Mutating an antibody Fv against an IS408-type helix-turn-helix protein

The target was an HTH IS408-type domain-containing protein from Bacillota, possibly just one domain of the full protein. Its site centred on a short loop and the helices on either side.

Target sequence: MTKYREILRLHSLGFTQRNIMQSCGVAQKTVVRVLRRANELTITWPLDETITDAVLEGMMFPKADKDISTKRKPDFVYIHKELLKK

Starting heavy and light variable domains: VH: QVQLKESGPDLVQPSQTLSLTCTVSGFSPPKPLDHWVRQPPGKGLEWVGTLFYRDHTIYNSALKSRLSISRDTSKNQVFLKLSSLETEDTAMYYCTRSELHFGEIEGLEYWGQGTSVTVSS VL: DIQMTQTTSSLSASLGDRVTFSCRASQDIFDDLNWYQQKPDGTVKLLIFYASKLQSGVPSRFSGSGSGTDYSLTIANLEQEDFATYFCQQDFSALLTFGSGTKLEIK

Predicted structure:
């Protein structure tokens, strides 16, 4: 599992992308992809402890399945966005 | 332009605490990283520590037990405190600044002129 | 910690010469390698960042190259003001480290 929380935490402290690459053992493209996606969704540190790495993966990189996204899950989409807003 | 100037005592005694101030003037970026770098006589540059824009610090492992770096944002000042001084702490001390842009920095962009500190009985 | 090695402590050269400084990292630093000039009066300035990018205001006779663990700084057409000490430094790790420096002396 990618260390999404740690990537976001280190970024919030001012570490460079390459500092995060070394610390989290991930490729630079992964760091850039996570940080870009977090910015698009307005995901900022600090995060509540219930927002786990698994939750973040689902929020940032959901399955690209149009059938799932068009089936009656508007409440999940709005809940997701409201958690990001705080 | 950003300008940095170190200030503090030029002569201190062993076991005392060194207190240096870096005064920053000019444009202040939103995400500065402020560093201290020192150079013992006749030797190379040695990184001392970094103060991140949200006040997190990272220190040289050889110094961290004696080291404190902090800031006063209202006065645009960064401070270095190094306790339990030894003669080996004699050096030129520099403050430097990096600016964080989109998760990247471009080295240590801005340097003060340095201030000479001698630790001697 | 990432060690930066500059094995040559000094170089001698004449005005107009081309000189090259070497720097080696103890591991891949992914081009996060900077070069600094320290003049005899102690003033330090950034020359090159990210291995090969020229800092604003630095003359084009300075250039940087290399990748992985091996990096170089080159000065073409050496001028009087280039008499200085040159340091490499990595910021791939948040624990910053410098090479020991190479002093350029004019014959």
């Amino acid at each position: 599992m990618t260390k999404y929380r740690e990537i976001l935490r280190l970024h919030s402290l001012g570490f460079t992308q390459r500092n995060i690459m070394q610390s989290c053992g991930v490729a630079q493209k992964t760091v850039v992809r996570v940080l870009r996606r977090a910015n698009e969704l307005t995901i900022t540190w600090p995060l509540d402890e219930t927002i786990t790495d698994a939750v973040l993966e689902g929020m940032m990189f959901p399955k690209a399945d149009k059938d799932i996204s068009t089936k009656r899950k508007p409440d999940f989409v709005y809940i997701h966005k409201e958690l990001l807003k705080k | 332009q950003v300008q940095l100037k170190e200030s503090g005592p030029d002569l201190v005694q062993p076991s005392q605490t060194l207190s240096l101030t870096c005064t920053v003037s000019g444009f202040s970026p939103p995400k500065p990283l402020d560093h201290w770098v020192r150079q013992p006589p006749g030797k190379g540059l040695e990184w001392v520590g970094t103060l991140f824009y949200r006040d997190h610090t990272i220190y040289n492992s050889a110094l961290k037990s004696r080291l404190s770096i902090s800031r006063d944002t209202s006065k645009n000042q960064v401070f270095l405190k190094l306790s339990s001084l030894e003669t080996e702490d004699t050096a030129m001390y520099y403050c430097t600044r990096s600016e964080l842009h989109f998760g990247e920095i471009e080295g240590l962009e801005y340097w003060g002129q340095g201030t000479s500190v001698t630790v001697s009985s | 910690d990432i060690q930066m090695t500059q094995t040559t402590s000094s170089l001698s050269a004449s005005l107009g010469d081309r000189v090259t400084f070497s720097c080696r990292a103890s591991q891949d630093i992914f081009d996060d390698l900077n070069w600094y000039q320290q003049k005899p009066d102690g003033t330090v300035k950034l020359l090159i960042f990210y291995a090969s990018k020229l800092q604003s205001g630095v003359p084009s006779r300075f250039s940087g190259s290399g990748s992985g663990t091996d990096y170089s700084l080159t000065i073409a057409n050496l001028e009087q003001e280039d008499f200085a000490t040159y340091f490499c430094q990595q910021d791939f790790s948040a624990l910053l480290t410098f090479g020991s420096g190479t002093k350029l002396e004019i014959k």

Numbering runs sequentially along each chain. Antibody residues are marked heavy or light, and unmarked residues belong to the target. All structures and binding outcomes here were computed, and none was measured.

In the starting model, heavy CDR2 lay against S12, L13, G14 and F15, while heavy CDR3 followed the loop through T16 to Q17. The light chain met the next helix at R18, N19, M21 and Q22. Each mutant was compared with the parent sequence, meaning the best design up to that point.

Heavy F52Y + heavy G103E + light F92L was predicted to leave binding about the same. Heavy Y52 kept G14 and F15 but lost L13, and light L92, in CDR3, gave up M21. Heavy E103 retained the backbone hydrogen bond to Q17 and added a bond to H11. Elsewhere, light Q27 gained a hydrogen bond to Q22 and heavy F102 lost its own to Q17. Gains and losses may have cancelled, and the parent sequence stayed.

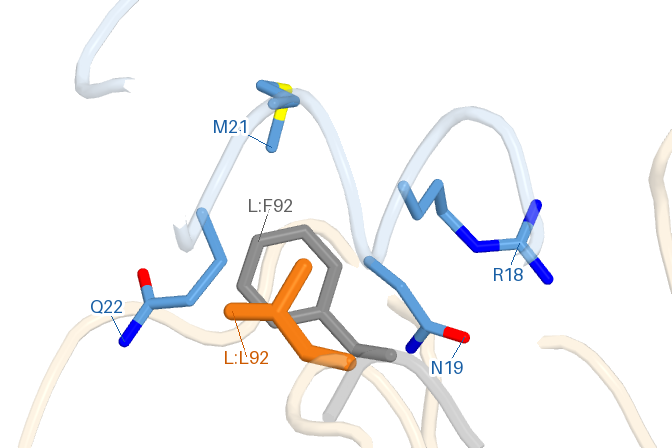
Light F92L beside R18, N19, M21 and Q22, with the old side chain gray, the new one orange and target residues blue. These views use one predicted model apiece and draw its polar contacts as dashes; the description keeps to bonds found in a majority of the models.

Light A94T was predicted to diminish binding. This CDR3 alanine had packed against F15, and the mutant could not be placed reliably. A branched, polar threonine may fit poorly where a methyl group met the ring.

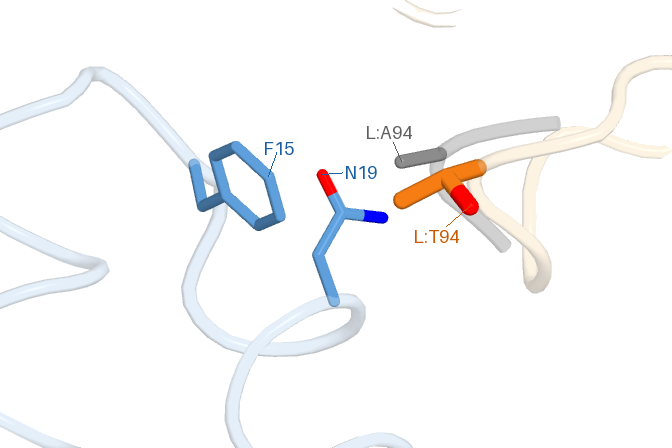
Light A94T with F15 and N19.

Next door, light S93N also diminished predicted binding. The serine only grazed N19 and Q22, and the mutant's position was uncertain. Such faint contacts explain little, though there may be no room for a larger residue.

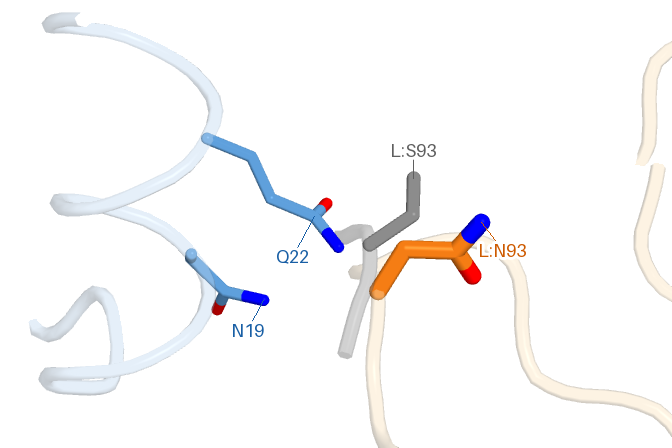
Light S93N with N19 and Q22.

For heavy I105A + light D32Y + light S93L, the prediction was diminished binding, with no dependable complex. Heavy I105 had packed on T16, light D32 in CDR1 had made a salt bridge with R18, and light S93 had been marginal. Shortening the first, neutralizing the second or enlarging the third could each have been responsible.

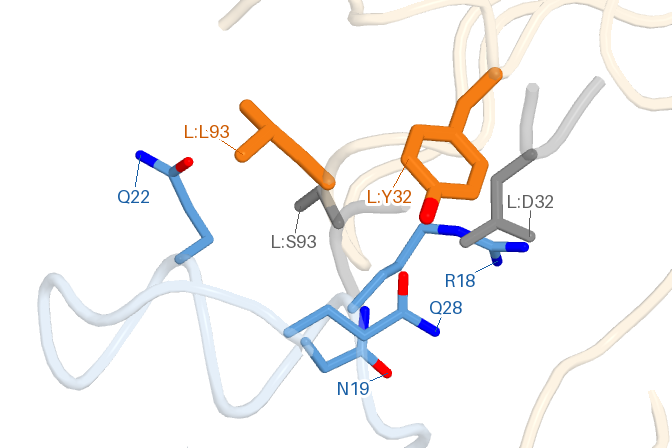
Light D32Y and light S93L with R18, N19, Q22 and Q28.

Heavy L100Y was predicted to diminish binding. The CDR3 leucine had rested on G14 and T16. Glycine lets a partner come right up to the backbone, so a long tyrosine may have been hard to accommodate, although the model was too uncertain to show this.

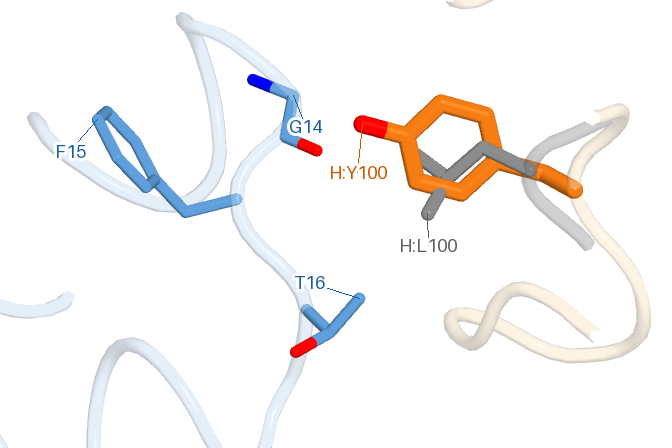
Heavy L100Y, laid onto the earlier design's pose, with G14, F15 and T16.

With light Y50I, modelled binding diminished and the docking became unclear. The CDR2 tyrosine had both packed against R18 and hydrogen-bonded to it. Isoleucine offers neither a hydroxyl nor a flat aromatic face for an arginine, which probably accounts for the drop.

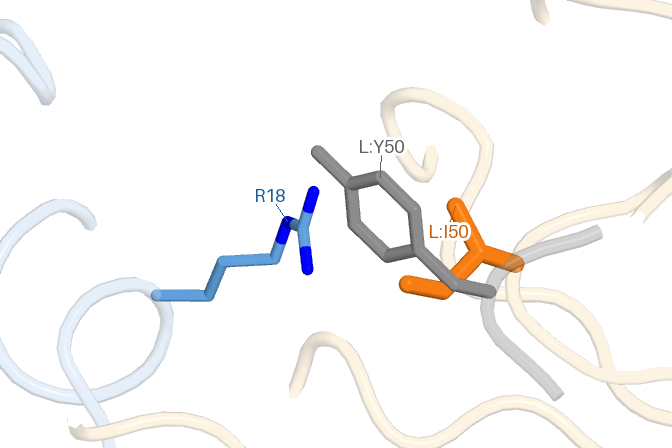
Light Y50I with R18.

Heavy F52I + light D32E + light F92E was expected to diminish binding and gave no trustworthy structure. It removed one ring from L13, G14 and F15 and replaced another, against R18, M21 and Q22, with a charge. It also lengthened the acid paired with R18. These effects could not be separated.

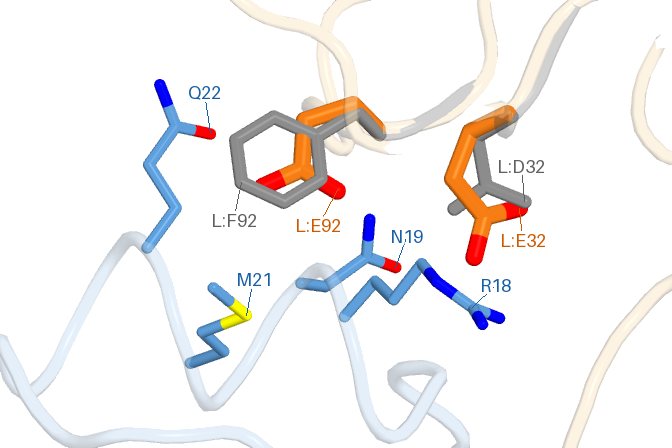
Light F92E and light D32E, laid onto the earlier design's pose, with R18, N19, M21 and Q22.

Predicted binding diminished with heavy F52L + heavy R54L + light D32E too, and the arrangement was again unresolved. Heavy R54 had only brushed S12 and W45. This mutant shared with the previous one both light D32E and the loss of the heavy F52 ring, making them suspects without isolating either.

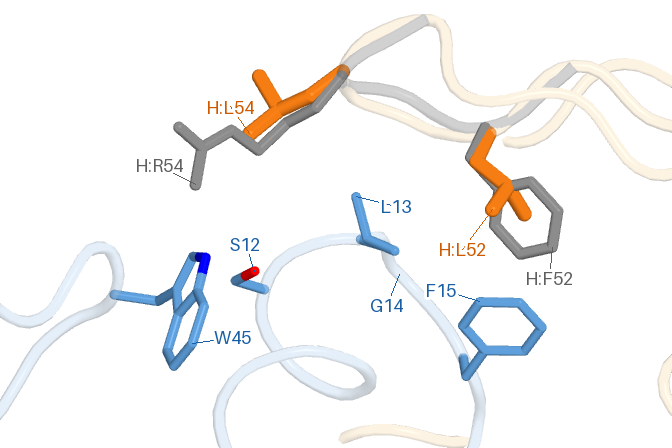
Heavy F52L and heavy R54L, laid onto the earlier design's pose, with S12, L13, G14, F15 and W45.

Heavy Y53L was predicted to boost binding greatly. The CDR2 tyrosine had packed on G14 and hydrogen-bonded to the S12 backbone. Leucine packed on both L13 and G14, and its backbone bonded to that of L13. Neighbouring heavy R54 now hydrogen-bonded to S12 and packed on L13. The smaller side chain apparently let the CDR settle more closely against the helix end. This mutant became the parent sequence.

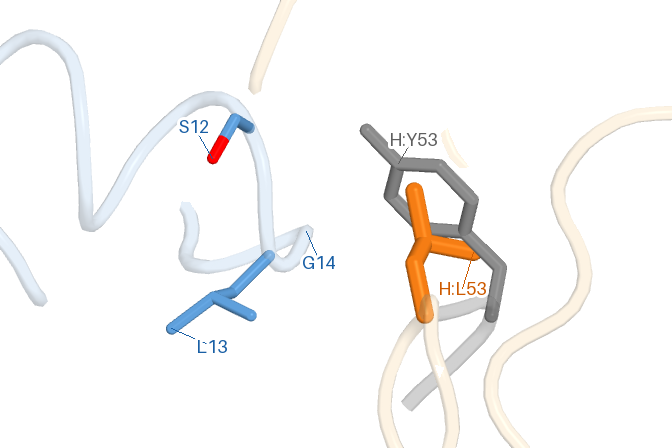
Heavy Y53L with S12, L13 and G14, the old binder laid onto the new pose.

Heavy H101P sharply diminished predicted binding and left the complex ill-defined. The histidine had no consistent target contact, so lost contacts do not explain this. Proline restricts the backbone and lacks an amide hydrogen, and it may have distorted the stretch of CDR3 leading to Q17.

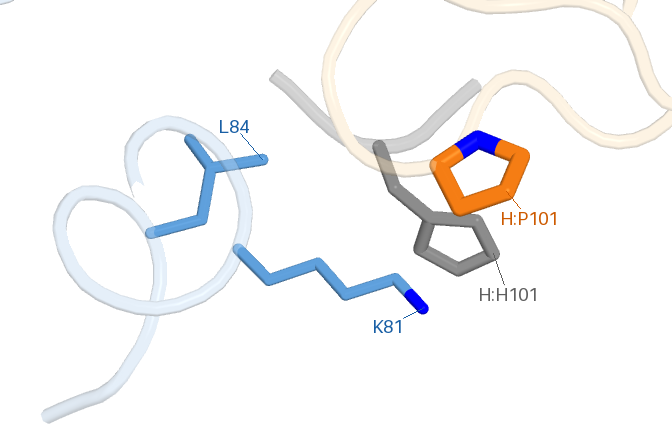
Heavy H101P with K81 and L84.

Heavy F52H was predicted to diminish binding severely, with no convincing placement. Phenylalanine had covered G14 and F15 in this parent sequence. Histidine is also aromatic, but its smaller, more polar ring probably suits that nonpolar patch poorly.

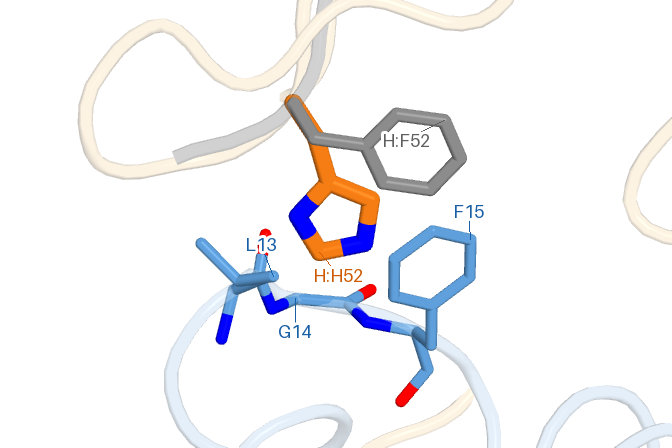
Heavy F52H, laid onto the earlier design's pose, with L13, G14 and F15.

Light I29L made no appreciable difference to predicted binding. The CDR1 isoleucine had no regular contact with the target, and leucine merely skimmed R18. The mutation was not kept.

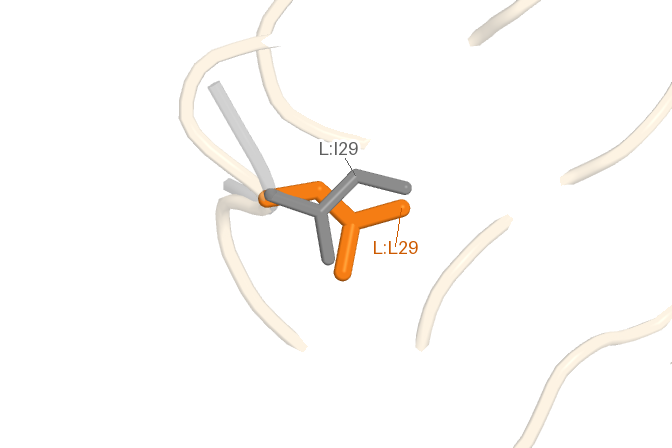
Light I29L, with no target residue close enough to be drawn.

Light D91S was predicted to boost binding. Aspartate and serine made the same hydrogen bond to N19 through this CDR3 residue's backbone, so the contacts do not explain the gain. Removing a charge with no salt-bridge partner on the target may have helped. The mutation joined the parent sequence.

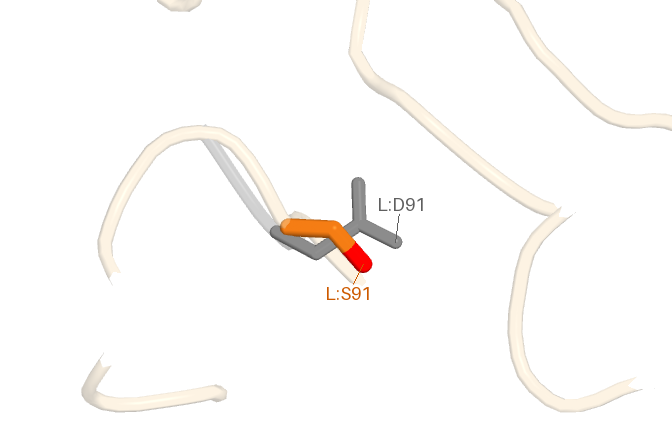
Light D91S, with no target residue close enough to be drawn.

Heavy E106R + light F30S + light F92I boosted predicted binding further. Heavy position 106, in CDR3, made no persistent contact with either charge. Light S30, in CDR1, kept the backbone hydrogen bond to R18 but no longer packed on M21. Light I92 kept the backbone bond to N19 and the packing on M21 and Q22, while losing that on R18. Fewer contacts do not explain an improvement, and no single mutation can be credited. All three were carried forward.

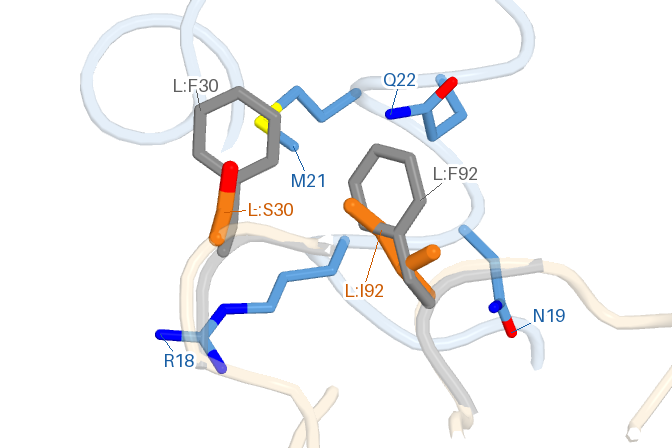
Light F92I and light F30S with R18, N19, M21 and Q22.

Heavy I58V + heavy L100V + heavy F102L left predicted binding essentially unchanged. The valines preserved packing on F15 and G14, respectively. Heavy L102 held the backbone bond to Q17 but lost the contacts that phenylalanine by then made with L35 and R36. New packing of heavy L33 on G14 and light I92 on R18 may have compensated. The parent sequence was retained.

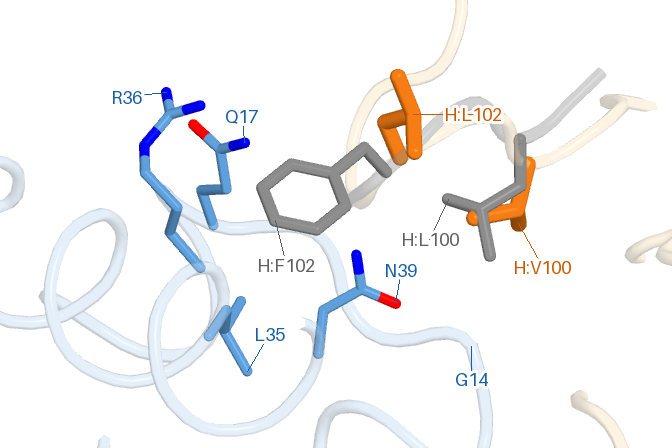
Heavy F102L and heavy L100V with G14, Q17, L35, R36 and N39.

For heavy F52E, the models predicted greatly diminished binding and found no reliable fit. Phenylalanine had packed across L13, G14 and F15. Glutamate would remove the ring and bring a charge against nonpolar groups, a likely penalty on both counts.

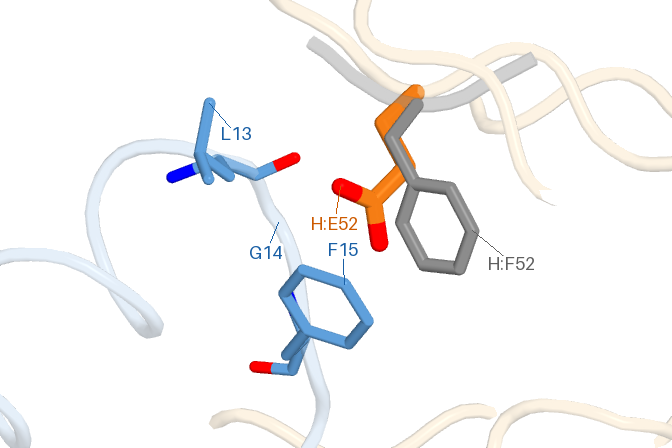
Heavy F52E, laid onto the earlier design's pose, with L13, G14 and F15.

Light Q55H had little effect on predicted binding. Neither side chain at this CDR2 position engaged the target consistently, and the mutation was not adopted.

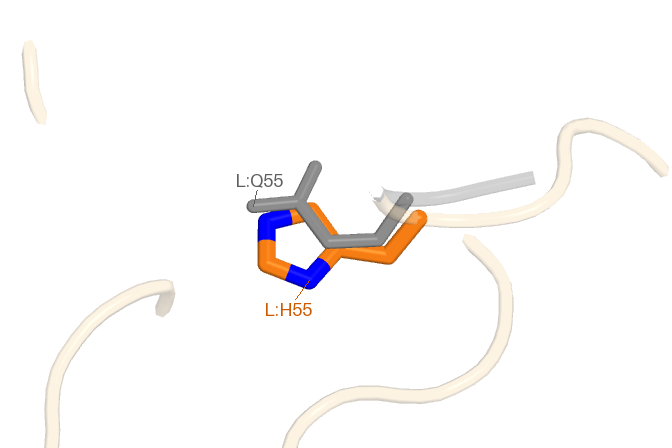
Light Q55H, with no target residue close enough to be drawn.

The best design was heavy Y53L + heavy E106R + light F30S + light D91S + light F92I. It was predicted to bind far better than the start, with a confidently modelled interface.

Its sequence: VH: QVQLKESGPDLVQPSQTLSLTCTVSGFSPPKPLDHWVRQPPGKGLEWVGTLFLRDHTIYNSALKSRLSISRDTSKNQVFLKLSSLETEDTAMYYCTRSELHFGEIRGLEYWGQGTSVTVSS VL: DIQMTQTTSSLSASLGDRVTFSCRASQDISDDLNWYQQKPDGTVKLLIFYASKLQSGVPSRFSGSGSGTDYSLTIANLEQEDFATYFCQQSISALLTFGSGTKLEIK

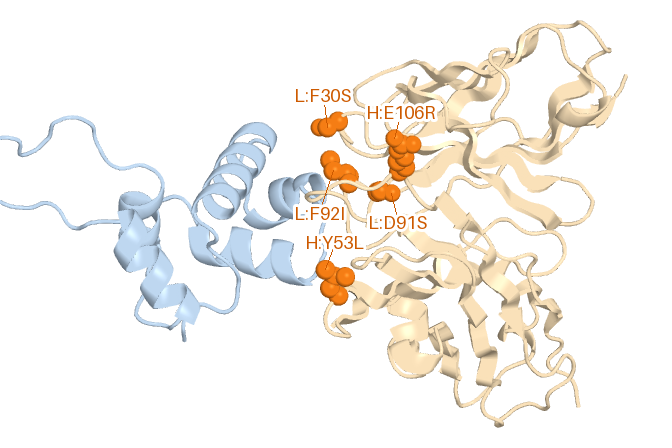
The whole final complex, with the target pale blue, the binder pale orange and side chains that differ from the start as orange spheres.

For this target, the predictions favor close, largely nonpolar packing over L13, G14 and F15. Heavy position 52 suited phenylalanine, with tyrosine tolerated in one combination. Heavy 53 suited leucine, with heavy R54 reaching S12 and heavy H56 and I58 completing the patch. Heavy 100 suited a compact aliphatic residue, and light 94 alanine.

Further along, the models favor preserving backbone hydrogen bonds from heavy 102 and 103 to Q17, light 30 to R18, and light 91 and 92 to N19. Serine was preferred to aspartate at light 91, and light 92 accepted hydrophobic side chains beside Q22. Light Y50 and D32 still packed on R18 in the best design, but the starting salt bridges to that arginine were absent, so charge pairing there appears less essential than it first looked.

The predictions argue against histidine or glutamate at heavy 52, tyrosine at heavy 100, proline at heavy 101, isoleucine in place of light Y50, and larger side chains at light 93 and 94.